How do you hold on to a protein surface that mixes charged loops with small, nearly featureless side chains? This site on a TerB family tellurite resistance protein from Pectobacteriaceae has aspartates in its loops, alanine, glycine and serine along a helix, and a few aromatic rings nearby. A binder has to cover the nonpolar parts while compensating the polar groups for the water it displaces.

The target sequence: MSDANLKYAALVGLLSSLDDNVVTDEEYELIKNRNINNDVEQEDIIELIVIPWFKEYSFDAKGKVMQSLELAINNSNLDDVFNQVDFVFNCEVLDKKNFLVRIKSALDKYI

The starting binder, a nanobody (VHH): EVQLVESGGGLVQPGGSLRLSCAASGFTFSIYPMSWVRQAPGKGLEWIGRIRGSGDTKYNPSLKSLVTISRDNSKNTLYLQMNSLRAEDTATYYCARLDVTDGPFTEIWGQGTTVTVSS

Here is the predicted structure of the unmutated complex.
Amino acid sequence: MSDANLKYAALVGLLSSLDDNVVTDEEYELIKNRNINNDVEQEDIIELIVIPWFKEYSFDAKGKVMQSLELAINNSNLDDVFNQVDFVFNCEVLDKKNFLVRIKSALDKYI
Amino acid sequence: EVQLVESGGGLVQPGGSLRLSCAASGFTFSIYPMSWVRQAPGKGLEWIGRIRGSGDTKYNPSLKSLVTISRDNSKNTLYLQMNSLRAEDTATYYCARLDVTDGPFTEIWGQGTTVTVSS
């Protein structure tokens, strides 16, 4: 059983849009050949999967995600956050902080 | 209304086999990955595996030799085949669609079906 940290719970929820147990076949087909550790392809994955999920969130839920992201970006150890998601990728996200910074930048457009 | 209803549980002898079913309604079953999870009495939840709409499967490595997940998209039904059952497989078995309808993460679960492995 995952023991999500309450202050990161909303972020873990959004990142779970990329969870192997959540991603639909259509979503997977969009990103299966992209490398999460390539800058351009990482931005594509965010725009194709993460953004559509975020746009459907309520105002309150969006606020909780942004707060959770801000806390996580300032944390020196992101493994506790990332290990809660069984990502669809074949590799580990190498620069976790940068990934969260890019997500935050992308989400700012839809607040 | 989204509903998941498990069935097929019961008493089975050690070494026996059992097939559980999960009837889904209220959503487009064929496009979502579906999961099986179990909970032994007094224990936490244990993930068994998941199956994509296409039929592609992934299993908990400690259980993969004992279970087979399948689905029939035309009948909106998910299956769990269990073989060579032992007492430690006694549990309530749940099917689930892991989904987010509004953050934070929200899961959709059935009520479960109980399997008892006993002499």
């Amino acid at each position: 059983m995952s023991d999500a940290n309450l202050k990161y719970a909303a972020l873990v929820g959004l990142l779970s849009s990329l969870d192997d147990n959540v991603v639909t076949d259509e979503e997977y087909e969009l990103i299966k050949n992209r490398n999460i550790n390539n800058d351009v392809e990482q931005e594509d994955i965010i725009e194709l999967i993460v953004i559509p999920w975020f746009k459907e969130y309520s105002f309150d839920a969006k606020g909780k995600v942004m707060q959770s992201l801000e806390l996580a970006i300032n944390n020196s150890n992101l493994d506790d956050v990332f290990n809660q998601v069984d990502f669809v990728f074949n590799c580990e996200v190498l620069d976790k902080k940068n990934f969260l910074v890019r997500i935050k930048s992308a989400l700012d457009k839809y607040i | 209304e989204v509903q998941l209803v498990e069935s097929g549980g019961g008493l089975v002898q050690p070494g026996g086999s059992l097939r559980l079913s999960c009837a889904a309604s209220g959503f487009t079953f064929s496009i979502y990955p579906m999961s099986w999870v179990r909970q032994a009495p007094g224990k936490g939840l244990e993930w068994i595996g998941r199956i994509r709409g296409s039929g592609d499967t992934k299993y908990n490595p400690s259980l993969k030799s004992l279970v087979t997940i399948s689905r029939d998209n035309s009948k909106n039904t998910l299956y769990l085949q269990m073989n060579s059952l032992r007492a430690e497989d006694t549990a309530t078995y749940y099917c689930a669609r892991l989904d987010v309808t509004d953050g934070p993460f929200t899961e959709i679960w059935g009520q479960g079906t109980t399997v008892t492995v006993s002499s």

What follows is a ranked series of variants, each one swap away from the working design, meaning the best so far. Every structure and every effect on binding comes from computation, not from an experiment. Residues are numbered sequentially along each chain rather than by an antibody scheme, and all swaps are in the nanobody's binding loops, CDR1, CDR2 and CDR3.

The first design makes the swap R52→Y in CDR2. The starting nanobody has no reliable placement on the target, so the arginine has no contacts to assign. The swap is computed to be unfavorable. With tyrosine the placement is still uncertain, which leaves no structural explanation, and R52 stays.

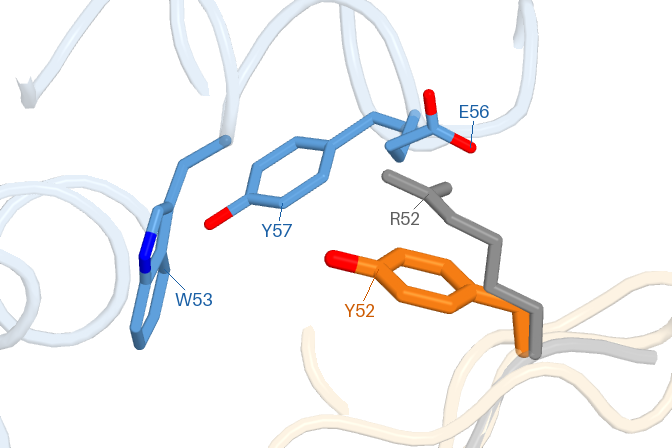
R52→Y near target W53, E56 and Y57, with the old binder overlaid on the new pose, the old side chain in gray, the new one in orange and target residues in blue. In every panel, a dashed line is a polar contact in that particular model; a bond that most other predictions lack is treated as absent in the text.

In CDR3, D99→T replaces an aspartate, whose partners are likewise unknown, with a neutral threonine. This is computed to be favorable, and it becomes the working design. The nanobody now has a defined position, with T99 just grazing target V22 and W53. Such light contact suggests that the benefit lies in removing a charge next to nonpolar groups.

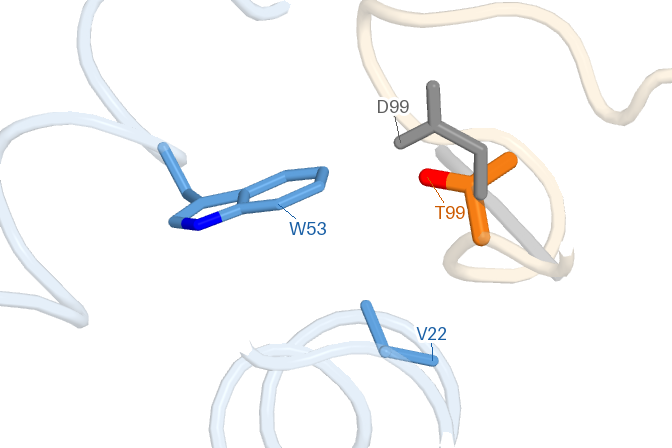
D99→T with target V22 and W53.

Farther along CDR3, E107→I exchanges a glutamate that has no consistent target contact for a branched hydrocarbon. The computed effect is favorable, and I107 is carried forward with T99. The isoleucine finds no lasting partner either, but the interface rearranges. Binder R52 now rests against target D25, binder S54 hydrogen bonds to that same aspartate, and binder D102 bonds to the backbone of target S58. In exchange, binder I31 loses its backbone-to-backbone bond with target D25, binder W47 leaves target N21, and R52 releases the backbone of target D20. The swap probably acts indirectly, through the shape or seating of the loop.

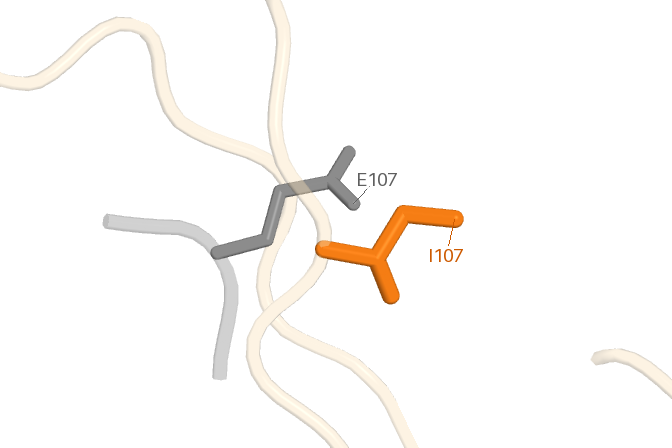
E107→I, with the old binder overlaid on the new pose and no target residue near enough to draw.

P104→V removes a CDR3 proline that brushes target G13. It is computed to be strongly favorable and joins the working design. The valine itself has no persistent contact with the target. Elsewhere, binder D102 settles against target S58, while binder V100 and F105 lose their packing against target S17 and S16, respectively. These shifts hardly explain so large a gain, though freeing the backbone from proline's ring may let the loop take a better shape.

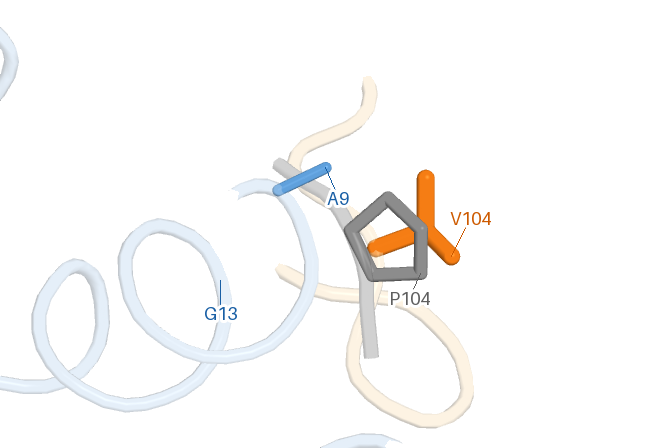
P104→V with target A9 and G13.

Another proline sits in CDR1, nestled against the target loop at N21, V22 and V23, and P33→Y puts a large aromatic ring in its place. The result is computed to be strongly unfavorable. The nanobody can no longer be placed with any confidence. A likely reading is that the compact proline fits closely against this loop and tyrosine has no room there.

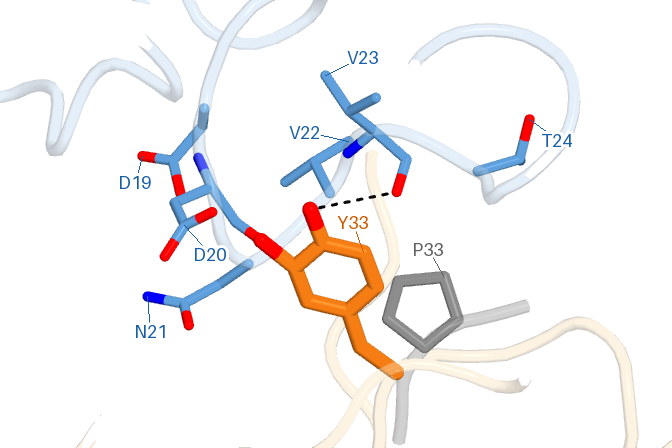
P33→Y beside the target stretch from D19 to T24.

Back in CDR3, F105→S shrinks a phenylalanine that makes glancing contact with target G13, S16 and V22. This swap is computed to be unfavorable. Serine still skims G13 and S16 but misses V22. Binder L98 now packs against V22, and binder V100 loses its hold on target S16. The ring may help support the loop despite touching the target so lightly.

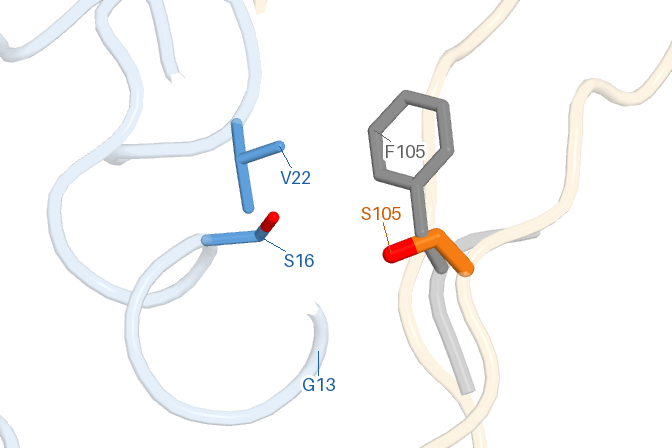
F105→S with target G13, S16 and V22.

D102→A strips the carboxylate from a CDR3 residue that lies against target S58 and hydrogen bonds to both its backbone and its side chain. The change comes out unfavorable in the computation. Alanine makes neither bond and only just reaches target A61, so the loss of this polar anchor is the probable cost.

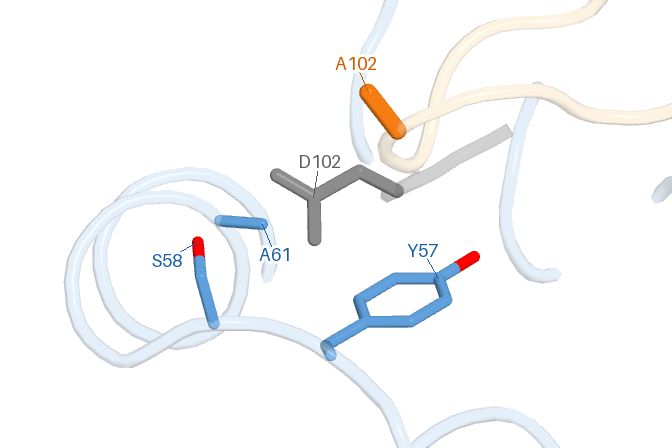
D102→A with target Y57, S58 and A61.

R52→K returns to CDR2, where the arginine now forms a salt bridge with target D20, hydrogen bonds to the backbone of target V23, and lies against target D25 and Y28. The swap is computed to be about neutral, and the working design keeps arginine. Lysine preserves the salt bridge and the D25 packing while giving up the rest. That suggests a positive charge within reach of D20 is the more important feature.

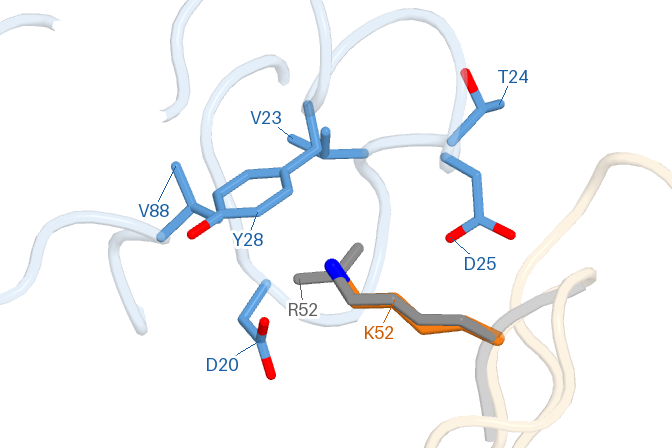
R52→K with target D20, V23, D25 and Y28 among the surrounding residues.

Also in CDR2, K58→H changes a lysine that forms salt bridges with target D20 and D86. Predicted binding is essentially unchanged, so K58 remains. Histidine hydrogen bonds to D20 and does not engage D86. A hydrogen bond may be enough here because binder R50 and R52 already offer D20 positive charge.

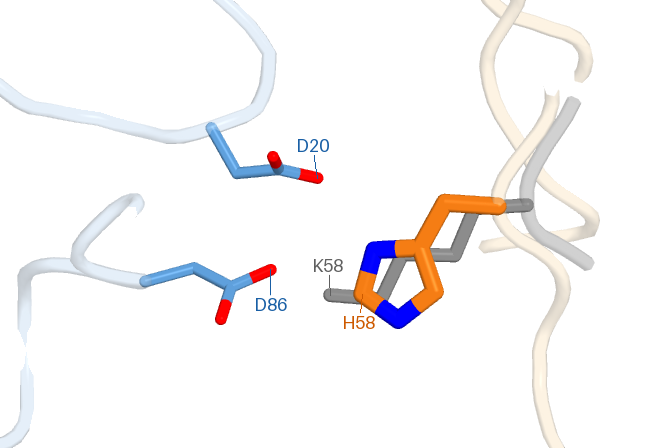
K58→H with target D20 and D86.

The CDR3 glycine changed by G103→P lies in faint contact with target A9, A10, G13, L14 and Y57. Proline here is computed to be unfavorable. It packs against target A10, Y57, A61 and V65, but the neighboring binder D102 loses its packing against target S58. The added contact apparently fails to pay for disturbing that anchor or restricting the backbone.

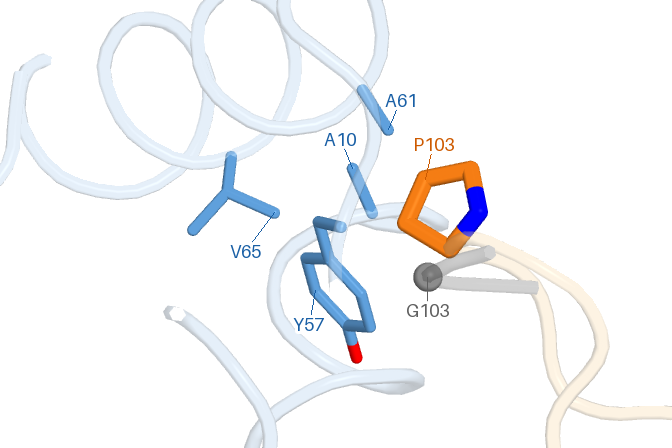
G103→P with target A10, Y57, A61 and V65.

Near the start of CDR3, L98→Y enlarges a leucine that leans on target N21. The computed effect is close to neutral, and leucine is retained. Tyrosine leans on the same asparagine, so either side chain seems able to provide the surface needed.

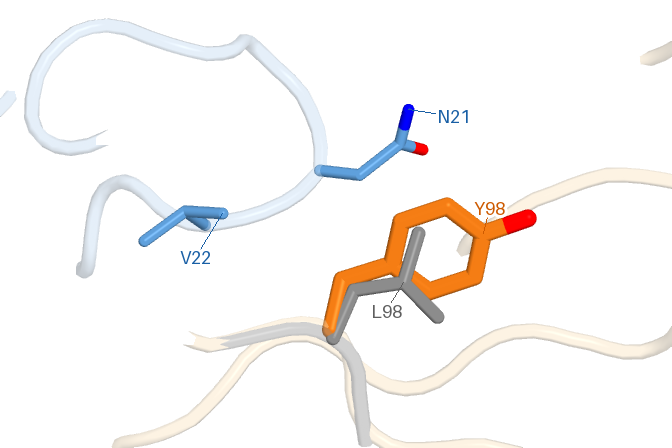
L98→Y with target N21 and V22.

I31→L moves the branch point of a CDR1 side chain at the very edge of target T24 and D25. It makes little computed difference and is not carried forward. Leucine stays just as loosely associated with both residues, as might be expected for a conservative swap at the rim of an interface.

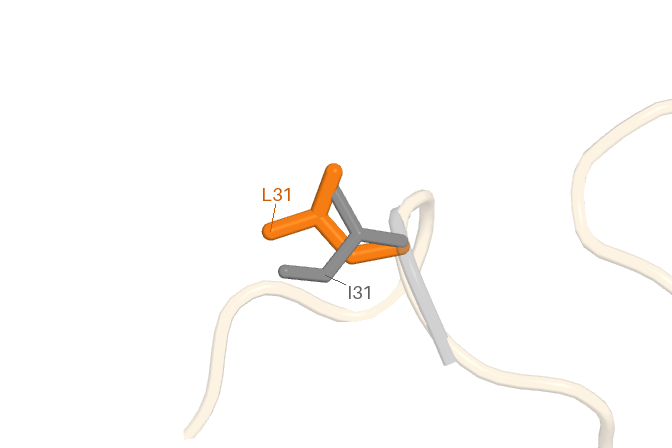
I31→L, with no target residue near enough to draw.

In CDR3, V100→T turns a methyl group into a hydroxyl on a valine that sits against target G13, S16 and W53. This design is computed to be unfavorable. Threonine keeps the G13 and S16 contacts but loses W53. Since the two side chains are almost the same shape, added polarity beside the tryptophan is the likely problem.

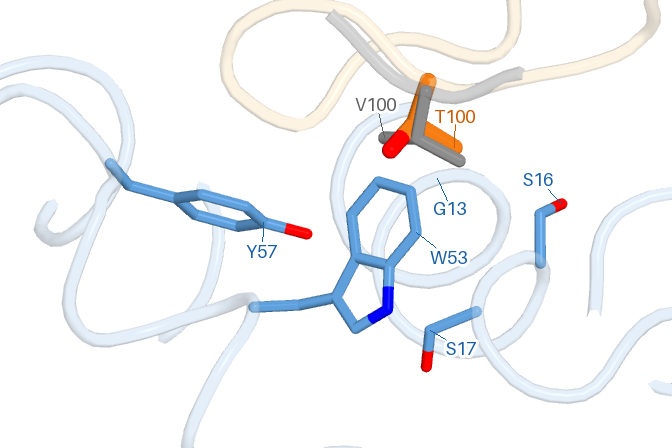
V100→T with target G13, S16, S17, W53 and Y57.

V100→M offers the same patch of target G13, S16 and W53 a longer, flexible nonpolar side chain. It too is computed to be unfavorable. Methionine keeps S16 and W53 and adds target S17 and V22, but no longer packs against G13. Taken with the threonine design, this suggests that the position needs to be both nonpolar and compact.

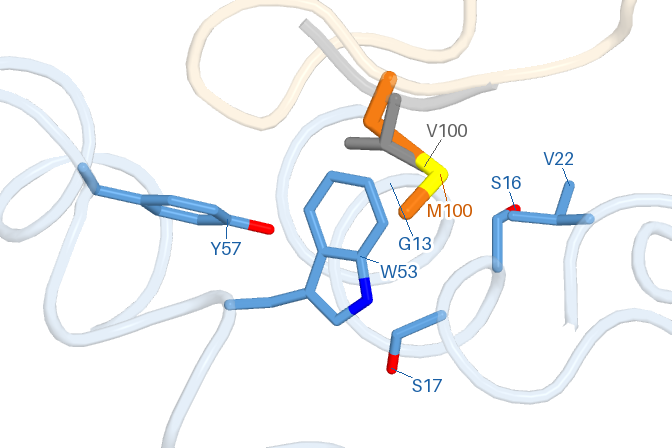
V100→M with target G13, S16, S17, V22, W53 and Y57.

D102→E lengthens by one carbon the aspartate that packs against and hydrogen bonds to target S58. The computed outcome is unfavorable. Glutamate keeps the hydrogen bonds to the serine's backbone and side chain, but its packing moves to target Y57 and A61. Alongside the alanine design, this implies that reach matters as well as bonding, perhaps because a longer chain costs more to hold in place.

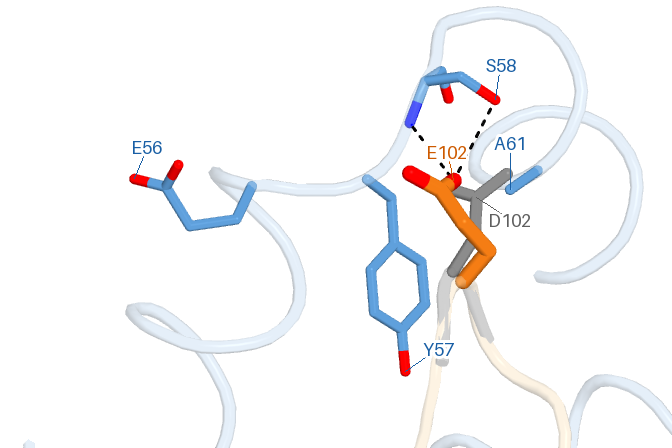
D102→E with target E56, Y57, S58 and A61.

G103→D adds a charged side chain where glycine lightly meets target A9, A10, G13, L14 and Y57. The swap is computed to be unfavorable. The aspartate packs against target A10, Y57 and A61. Binder D102 gains a backbone hydrogen bond to Y57 and contact with A61, yet again loses its packing against target S58. Proline and aspartate have very different chemistry but share this effect, which suggests that the trouble comes from having a side chain here at all.

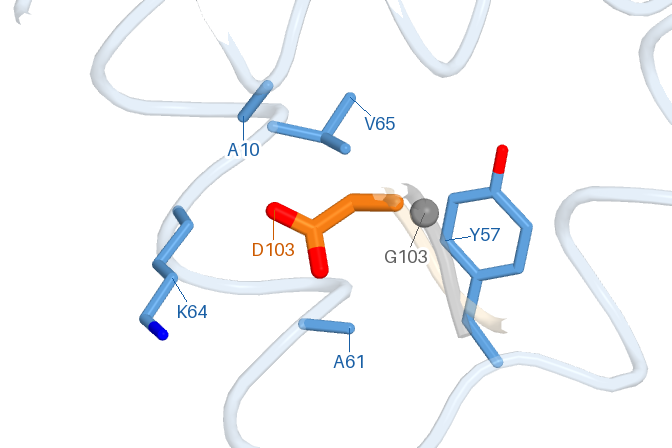
G103→D with target A10, Y57, A61, K64 and V65.

The best design of the series carries D99→T, E107→I and P104→V. Its predicted binding is far more favorable than that of the starting nanobody, and its interface is modelled with confidence.

Its sequence: EVQLVESGGGLVQPGGSLRLSCAASGFTFSIYPMSWVRQAPGKGLEWIGRIRGSGDTKYNPSLKSLVTISRDNSKNTLYLQMNSLRAEDTATYYCARLTVTDGVFTIIWGQGTTVTVSS

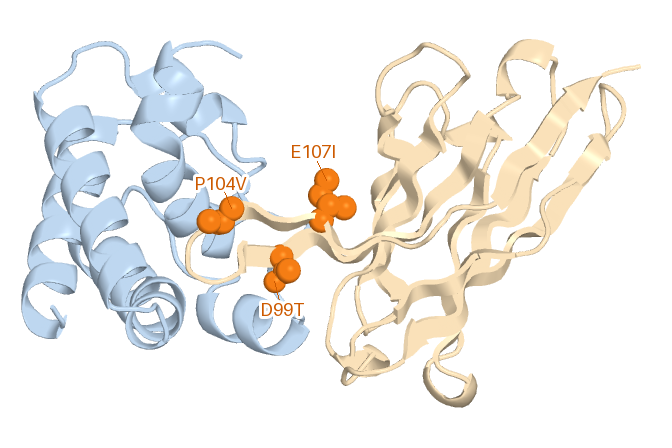
The whole final complex, with the target in pale blue, the binder in pale orange and the side chains that differ from the start as orange spheres.

Against the target's acidic loop, the predictions favor positive charge and hydrogen bond donors in CDR2. Binder R50, R52 and K58 converge on target D20, and binder S54 bonds to target D25. Lysine at 52 or histidine at 58 is tolerated. Beside them, a compact binder P33 fits against target N21 to V23, flanked by binder Y32 on target T24 and a leucine or tyrosine at binder position 98 on N21.

In CDR3, the predictions favor a small nonpolar V100 against target G13, S16 and W53, a short carboxylate at D102 for target S58, glycine at 103 and phenylalanine over serine at 105. They also favor binder T99, V104 and I107, which touch the target little if at all and probably help by setting up the loop. The things to avoid in the binder are a bulky ring at 33, acids at 99 and 107, proline at 104, extra polarity or length at 100, and swaps that unseat D102 from the target's serine.